Q: How does an antibody grip a surface crowded with carboxylates, with only a few basic and hydrophobic side chains among them? The target is an HMA domain-containing protein from Bacillaceae: MAEKTIYVREAVDGKPIQEIENILNQMNGIERVLIDTDDGEVKIEFDEEKVSTDQIISALKQHEFHL

The starting Fv, with heavy chain HC and light chain LC, is: VH: QVQLQESGPGLVKPSETLSLTCTVSGGSKISGHQPWGWIRQPPGKGLEWIGSIYGAETTYYNPSLKSRVTISVDTSKNQFSLKMNSMTAADTAVYYCARLDAVLTFKGSTFPTFYVKYWGQGTLVTVSS VL: QSALTQPPSVSGAPGQRVAISCTGSSANVGALQDAHWYQQLPRTAPKLLIYGNRYRHSGVPDRFSGSQSGTSASLVITGLQPEDEADYFCQSGDRESQQNVFGTGTKVTVL

In silico complex, binder last:
Amino acid sequence: MAEKTIYVREAVDGKPIQEIENILNQMNGIERVLIDTDDGEVKIEFDEEKVSTDQIISALKQHEFHL
Amino acid sequence: QVQLQESGPGLVKPSETLSLTCTVSGGSKISGHQPWGWIRQPPGKGLEWIGSIYGAETTYYNPSLKSRVTISVDTSKNQFSLKMNSMTAADTAVYYCARLDAVLTFKGSTFPTFYVKYWGQGTLVTVSS
Amino acid sequence: QSALTQPPSVSGAPGQRVAISCTGSSANVGALQDAHWYQQLPRTAPKLLIYGNRYRHSGVPDRFSGSQSGTSASLVITGLQPEDEADYFCQSGDRESQQNVFGTGTKVTVL
Repeated sequence: MAEKTIYVREAVDGKPIQEIENILNQMNGIERVLIDTDDGEVKIEFDEEKVSTDQIISALKQHEFHL
Repeated sequence: QVQLQESGPGLVKPSETLSLTCTVSGGSKISGHQPWGWIRQPPGKGLEWIGSIYGAETTYYNPSLKSRVTISVDTSKNQFSLKMNSMTAADTAVYYCARLDAVLTFKGSTFPTFYVKYWGQGTLVTVSS
Repeated sequence: QSALTQPPSVSGAPGQRVAISCTGSSANVGALQDAHWYQQLPRTAPKLLIYGNRYRHSGVPDRFSGSQSGTSASLVITGLQPEDEADYFCQSGDRESQQNVFGTGTKVTVL
């Protein structure tokens, strides 16, 4: 089990957050996501045997989020 | 910085309806996807969750209060509201409005977990004849 | 389910360590439901201390820490200060009732 903190510019409003939730919900191995809507901080807890940090970042960038 | 201010009557008669409004200022405007909530605290007692609203229409209510509680959002006024019917003396409490944030879980969960990021100042509502 | 169980009070001298337990069920604290912690100073609104079991809210001193194991969560205050005298509440989601629930509250007294 691993943890990564990223900052997503758009993660300060409910609609972008729902989109992030939908993207990550389709990935195998994501366990928990905590979002701080003050600054777009996104804490991701995941199973590193099932998904990598690079895969998570790529999925968000493919959906036009700014990391 | 987000600021929350409760407004409404401080005194309500038994059997009447309580109507409280929370005005949100100092931050992003209320959108359709932010979670907001109401919590109360009877004098000298603990905190009781009343309910929350997510996505402007999805509500989660305390089951013991569900039959008489409505939470709604007015995005044009940057406000959200609590309506509670059939008030009794047992409902005397400080009522807090709240800005929530969510913990998203992706394993077997159908209920988003919320925590209170920012609390309003609280307003005392007394139910008395 | 009405509330998460906390001790009614704990006390310590300045500089000491105190711990507050929060006991739930498999439907809340232990079932992928996080524990969150709030401090309520006398006659004020509560304030967020810890969210997601262990993350400190901005501005919270690092002498406050949280942890979760099984159906229990714990808030630990090290280096106890006089200003830490307050009521402390845990909170979690409850999957069975589809709501959030607070703990019963703990009064921390600084001797």

A: Burying carboxylates costs hydration, so they generally need charged or hydrogen-bonding partners. Here CDR-H3 pairs backbones with a target strand, CDR-H1 meets a helix, and the LC covers the sheet. All structures and effects discussed are computed predictions about the interface, not measurements.

Numbering runs sequentially along each chain, and residues without HC or LC belong to the target. Each variant is built on and compared with the reference, the best design so far.

Q: Should HC K107→R/T110→P be considered a gain-of-binding variant?

A: Yes, it is predicted to gain binding, and becomes the reference. In CDR-H3, HC K107 only grazes E31, whereas arginine lies against it and forms a salt bridge. HC 110 has no lasting contact either way, and HC L104 loses its packing against V33. The guanidinium's reach plausibly helps, though proline could also contribute by stiffening the loop.

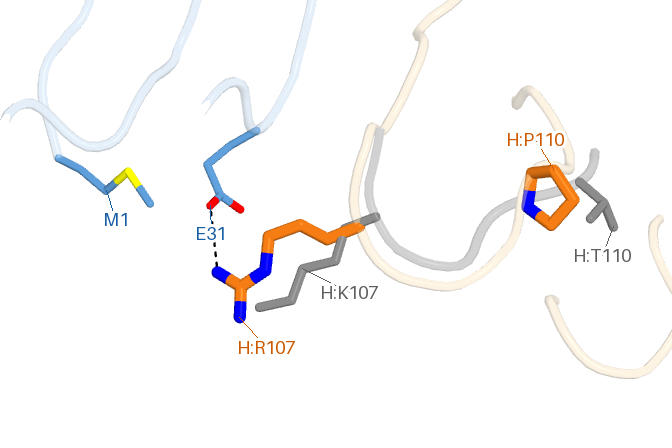
HC K107→R/T110→P with target M1 and E31, showing old side chains in gray, new ones in orange and target residues in blue. Here and below, any dashes link polar atoms that lie close in one sampled model; only those that persist from model to model count as bonds in the text.

Q: How does HC G55→Y/LC G52→Q alter recognition of the target?

A: Predicted recognition worsens, and the reference stays. LC G52 in CDR-L2 hydrogen-bonds to R32 through its backbone, while HC G55 in CDR-H2 has no regular partner. The variant cannot be placed reliably, so its contacts are unknown. A side chain at LC 52 may crowd the sheet, but either lost glycine could be responsible.

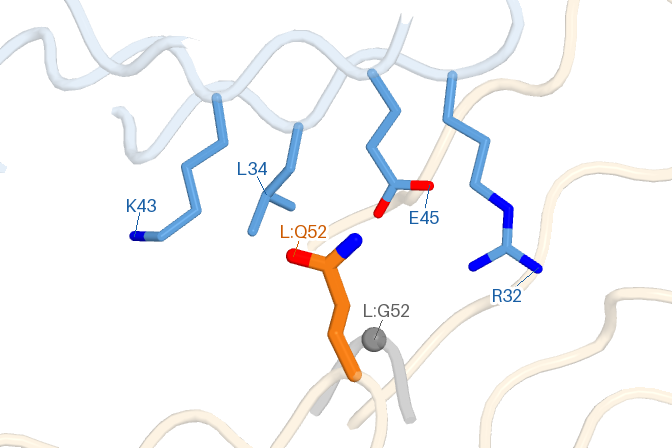
LC G52→Q with target R32, L34, K43 and E45.

Q: Can LC A31→D be regarded as beneficial for engaging the target?

A: No, it is predicted to be inconsequential, and is not kept. Neither alanine nor aspartate at this CDR-L1 position makes a sustained contact, so the added charge has no partner.

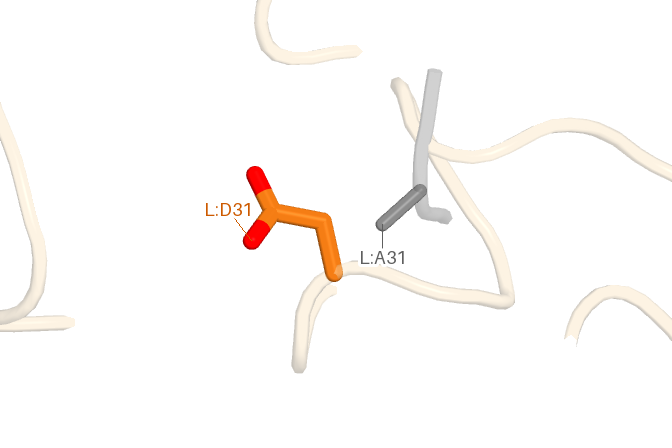
LC A31→D, with no target residue near enough to draw.

Q: My budget covers only variants expected to improve binding. Does LC D34→E qualify?

A: It doesn't; predicted binding is flat, so aspartate stays. LC D34 in CDR-L1 forms a salt bridge with R32. The longer glutamate merely brushes that arginine, and HC F106 also loses touch with it. This ion pair may therefore contribute little.

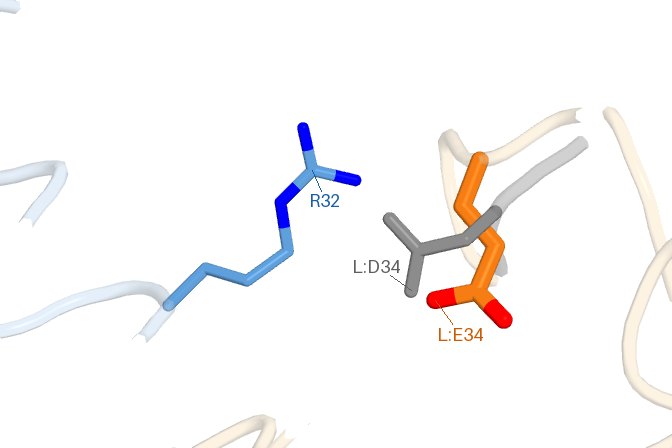
LC D34→E with target R32.

Q: Does HC K117→P do anything to binding at all?

A: Yes, it greatly weakens predicted binding, and is dropped. HC K117 in CDR-H3 forms salt bridges with D36 and D38, and the proline variant has no dependable binding arrangement. Proline removes both the positive charge and a backbone NH, so lost charge pairing, a distorted loop or both could explain this.

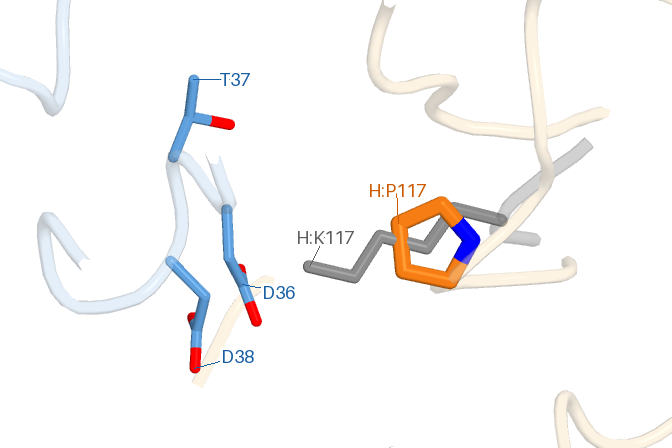
HC K117→P with target D36, T37 and D38.

Q: What does HC P112→Y/LC R54→K do to affinity?

A: It raises predicted affinity, giving a new reference. HC P112 in CDR-H3 has no stable contact, but tyrosine rests against the helix residue E21 and hydrogen-bonds to it. In CDR-L2, lysine keeps the arginine's salt bridge to E3, gives up the one to E45, and avoids its close approach to the like-charged R32. HC R107 loses its packing against E31. Either the new hydrogen bond or reduced repulsion could account for the gain.

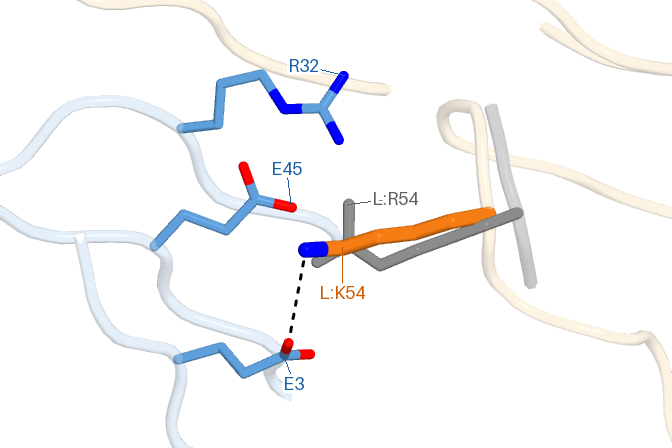
LC R54→K with target E3, R32 and E45.

Q: Is HC H33→Y/HC F106→L/LC Q33→T a gain-of-binding variant?

A: Yes, it gains predicted binding, and all three edits carry forward. Tyrosine in CDR-H1 sits against G14, as histidine does. Leucine in CDR-H3 retains N25, I30 and the backbone hydrogen bond with E31, but sheds phenylalanine's packing against L24, E31 and V33. Threonine in CDR-L1 loses a faint contact with R32. These losses do not explain the improvement, and no single edit can take credit.

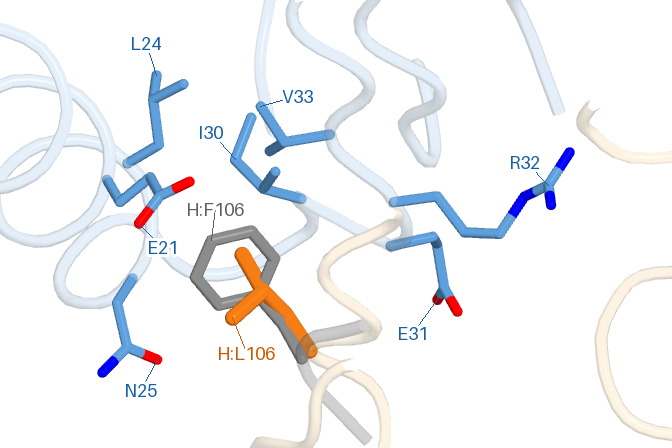
HC F106→L with target L24, N25, I30, E31 and V33.

Q: How does HC Q34→H/HC S109→G/LC A31→D change recognition?

A: Predicted recognition is essentially unchanged, so the reference stands. Histidine in CDR-H1 settles against T37, which glutamine only skims. HC 109 in CDR-H3 and LC 31 have no consistent partner before or after. The closer fit brings no net benefit in this combination.

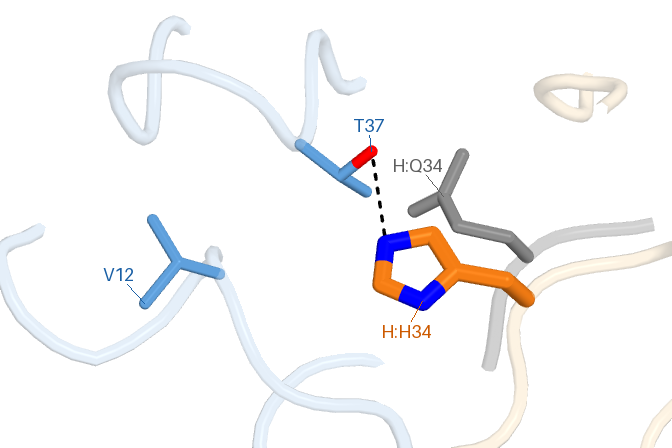
HC Q34→H with target V12 and T37.

Q: Is HC Y33→W/R107→W beneficial for engagement?

A: No, it is predicted to be strongly detrimental, and is discarded. Tryptophan at HC 33 extends the contact from G14 to I17 and T37, but at HC 107 it scarcely reaches E31 and the salt bridge disappears. Leaving that carboxylate without its cation is a plausible cause, though the bulkier ring at HC 33 may also fit poorly.

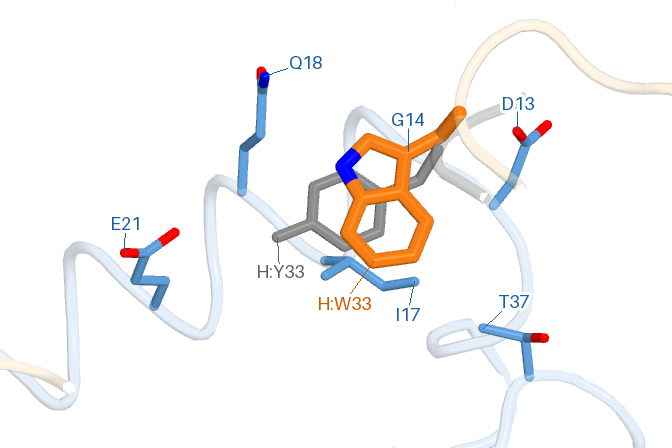
HC Y33→W with target G14, I17, E21 and T37.

Q: On the same budget, does HC V103→F/HC L106→V/LC D34→E qualify?

A: It doesn't; predicted binding falls sharply, and the reference stays. Phenylalanine in CDR-H3 adds R32 to valine's contact with L34, and LC E34 keeps the R32 salt bridge this time. HC V106 still touches N25 and I30 but loses the backbone bond with E31. HC Y112 lets go of E21, and LC G52 of R32.

HC L104 gains packing against V33 and I35, and LC Y51 a hydrogen bond to K43, without compensating. Since LC D34→E alone is neutral, I suspect that the larger ring or the β-branched valine displaces CDR-H3.

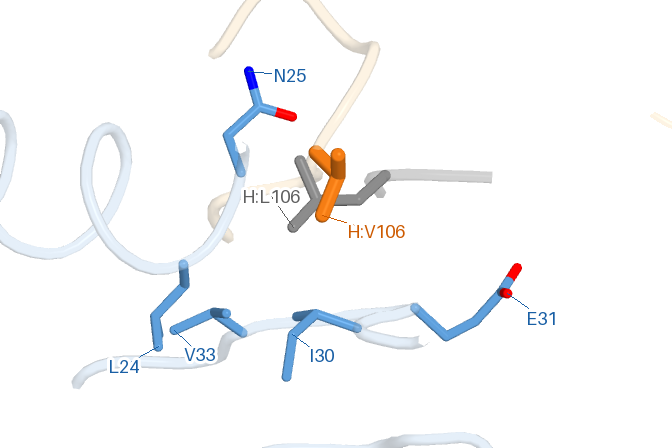
HC L106→V with target L24, N25, I30, E31 and V33.

Q: Does HC R99→H/LC G52→K have any effect on binding?

A: Yes, predicted binding is much weaker, so neither edit is kept. HC R99 in CDR-H3 hydrogen-bonds to T37 and pairs with D38, while LC G52 bonds to R32. The variant's position on the target is uncertain. Histidine is shorter and mostly neutral, and lysine could crowd and repel R32. Both variants replacing LC G52 fare badly, but each carries another edit.

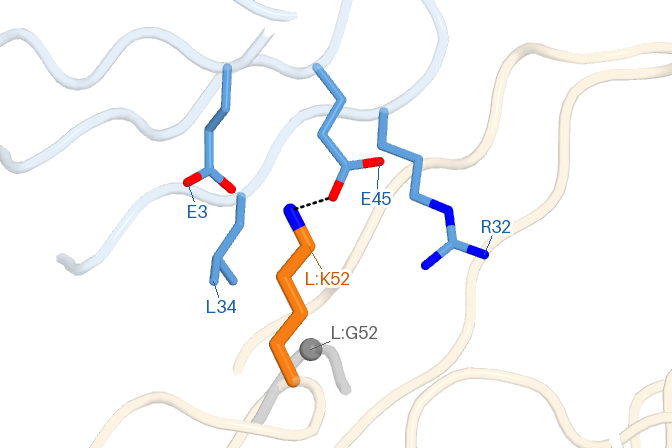
LC G52→K with target E3, R32, L34 and E45.

Q: What does HC T105→I do to affinity?

A: Predicted affinity rises, and this becomes the reference. Both side chains make only glancing contact with E31 and R32, but HC R107 gains a backbone-to-backbone hydrogen bond with E31. Isoleucine may act indirectly, settling CDR-H3 along the target strand.

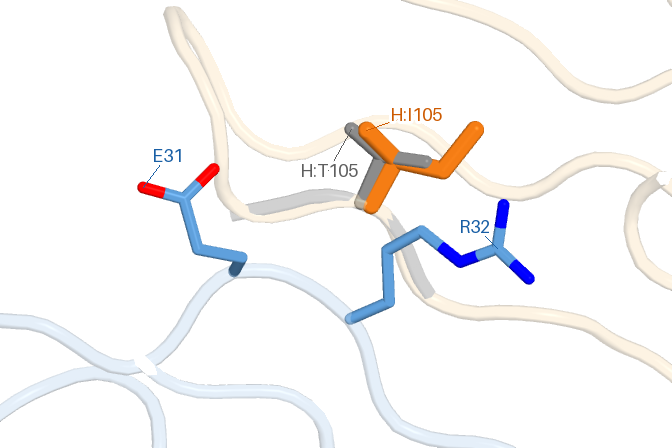
HC T105→I with target E31 and R32.

Q: Should HC Q34→H/HC V116→F/LC A31→D count as a gain-of-binding variant?

A: Yes, it is predicted to gain binding, and becomes the reference. HC Q34 now both touches and hydrogen-bonds to T37, and histidine does likewise. HC 116 in CDR-H3 and LC 31 form no lasting target contacts. HC Y33 gains contact with T37, while HC R99 and HC D101 lose their hydrogen bonds to it. HC D101 also escapes the like-charged D36, which may help.

The histidine and aspartate appeared earlier in a neutral variant, hinting at an indirect role for phenylalanine, but the background differs and nothing isolates it.

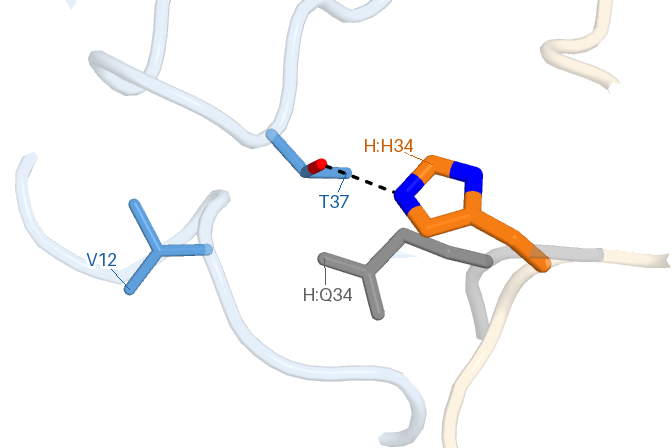
HC Q34→H with target V12 and T37.

Q: How does HC I30→S/A56→L/A102→R affect recognition?

A: Predicted recognition stays about the same, and the reference is retained. HC A102 in CDR-H3 lightly touches L34 and I35, whereas arginine forms a salt bridge with E21. HC 30 in CDR-H1 and HC 56 in CDR-H2 remain without partners. HC R107 and LC Y55 gain packing against E31 and E3, respectively, but HC Y33 loses a hydrogen bond to E21, so gains and losses may cancel.

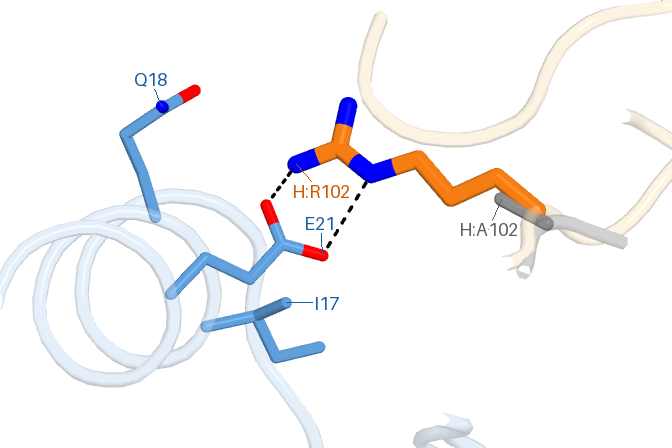
HC A102→R with target I17, Q18 and E21.

Q: Can HC A102→R/LC E96→S be regarded as beneficial?

A: No, it is predicted to be inconsequential, and is not kept. Arginine again pairs with E21, and LC 96 in CDR-L3 has no persistent contact either way. Here HC Y33 shows no such loss, so perhaps E21, already served by tyrosines, gains too little to repay desolvating another charge.

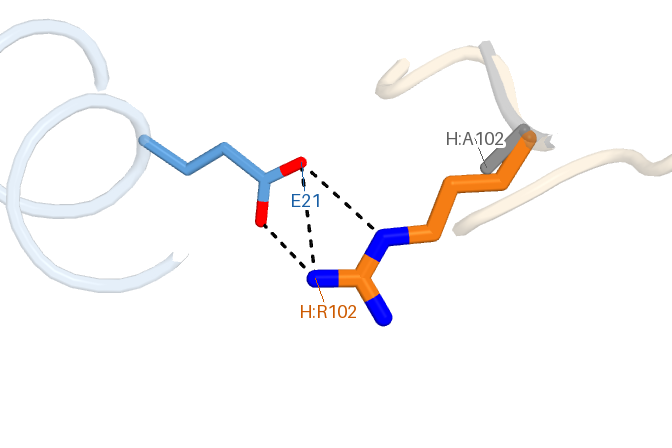
HC A102→R with target E21.

Q: Which design is best overall?

A: It combines HC H33→Y/Q34→H/T105→I/F106→L/K107→R/T110→P/P112→Y/V116→F with LC A31→D/Q33→T/R54→K. Its interface is confidently modelled, and predicted binding is far better than at the start: VH: QVQLQESGPGLVKPSETLSLTCTVSGGSKISGYHPWGWIRQPPGKGLEWIGSIYGAETTYYNPSLKSRVTISVDTSKNQFSLKMNSMTAADTAVYYCARLDAVLILRGSPFYTFYFKYWGQGTLVTVSS VL: QSALTQPPSVSGAPGQRVAISCTGSSANVGDLTDAHWYQQLPRTAPKLLIYGNKYRHSGVPDRFSGSQSGTSASLVITGLQPEDEADYFCQSGDRESQQNVFGTGTKVTVL

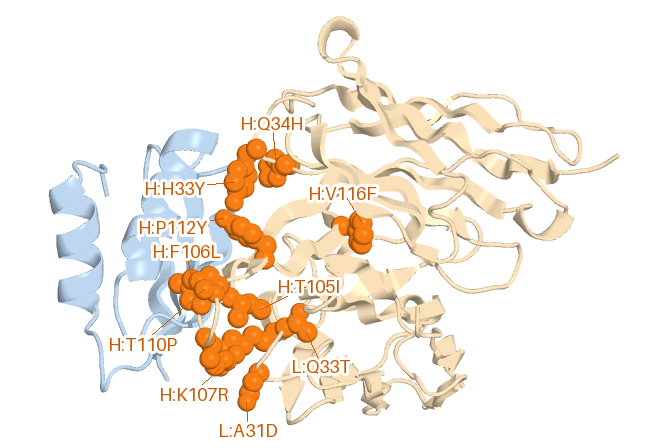
The final complex, with the target pale blue, the binder pale orange and side chains that differ from the start as orange spheres.

Q: What does this target want from a binder?

A: The predictions favor CDR-H3 pairing backbones with V33 and E31 through HC L104 and HC L106, with isoleucine between them. Moderate aliphatic side chains suit this stretch: HC V103 against L34, and HC L106 against N25 and I30.

Around it, they favor cations facing acids: HC R107 at E31, HC K117 at D36 and D38, HC R99 at D38, and LC K54 at E3. Tyrosines supply both packing and hydrogen bonds, with HC Y33 and HC Y112 at E21 and LC Y55 on the sheet, bonding to E3 and E45. HC H34 meets T37, LC Y51 covers L34, and LC G52 and LC D34 engage R32.

They argue against proline at HC 117 and, less certainly because the edits are combined, against replacing LC G52, HC R99 or HC R107, enlarging HC V103 or HC Y33, or shortening HC L106. Extra contacts alone, even another salt bridge to E21, do not ensure better predicted binding.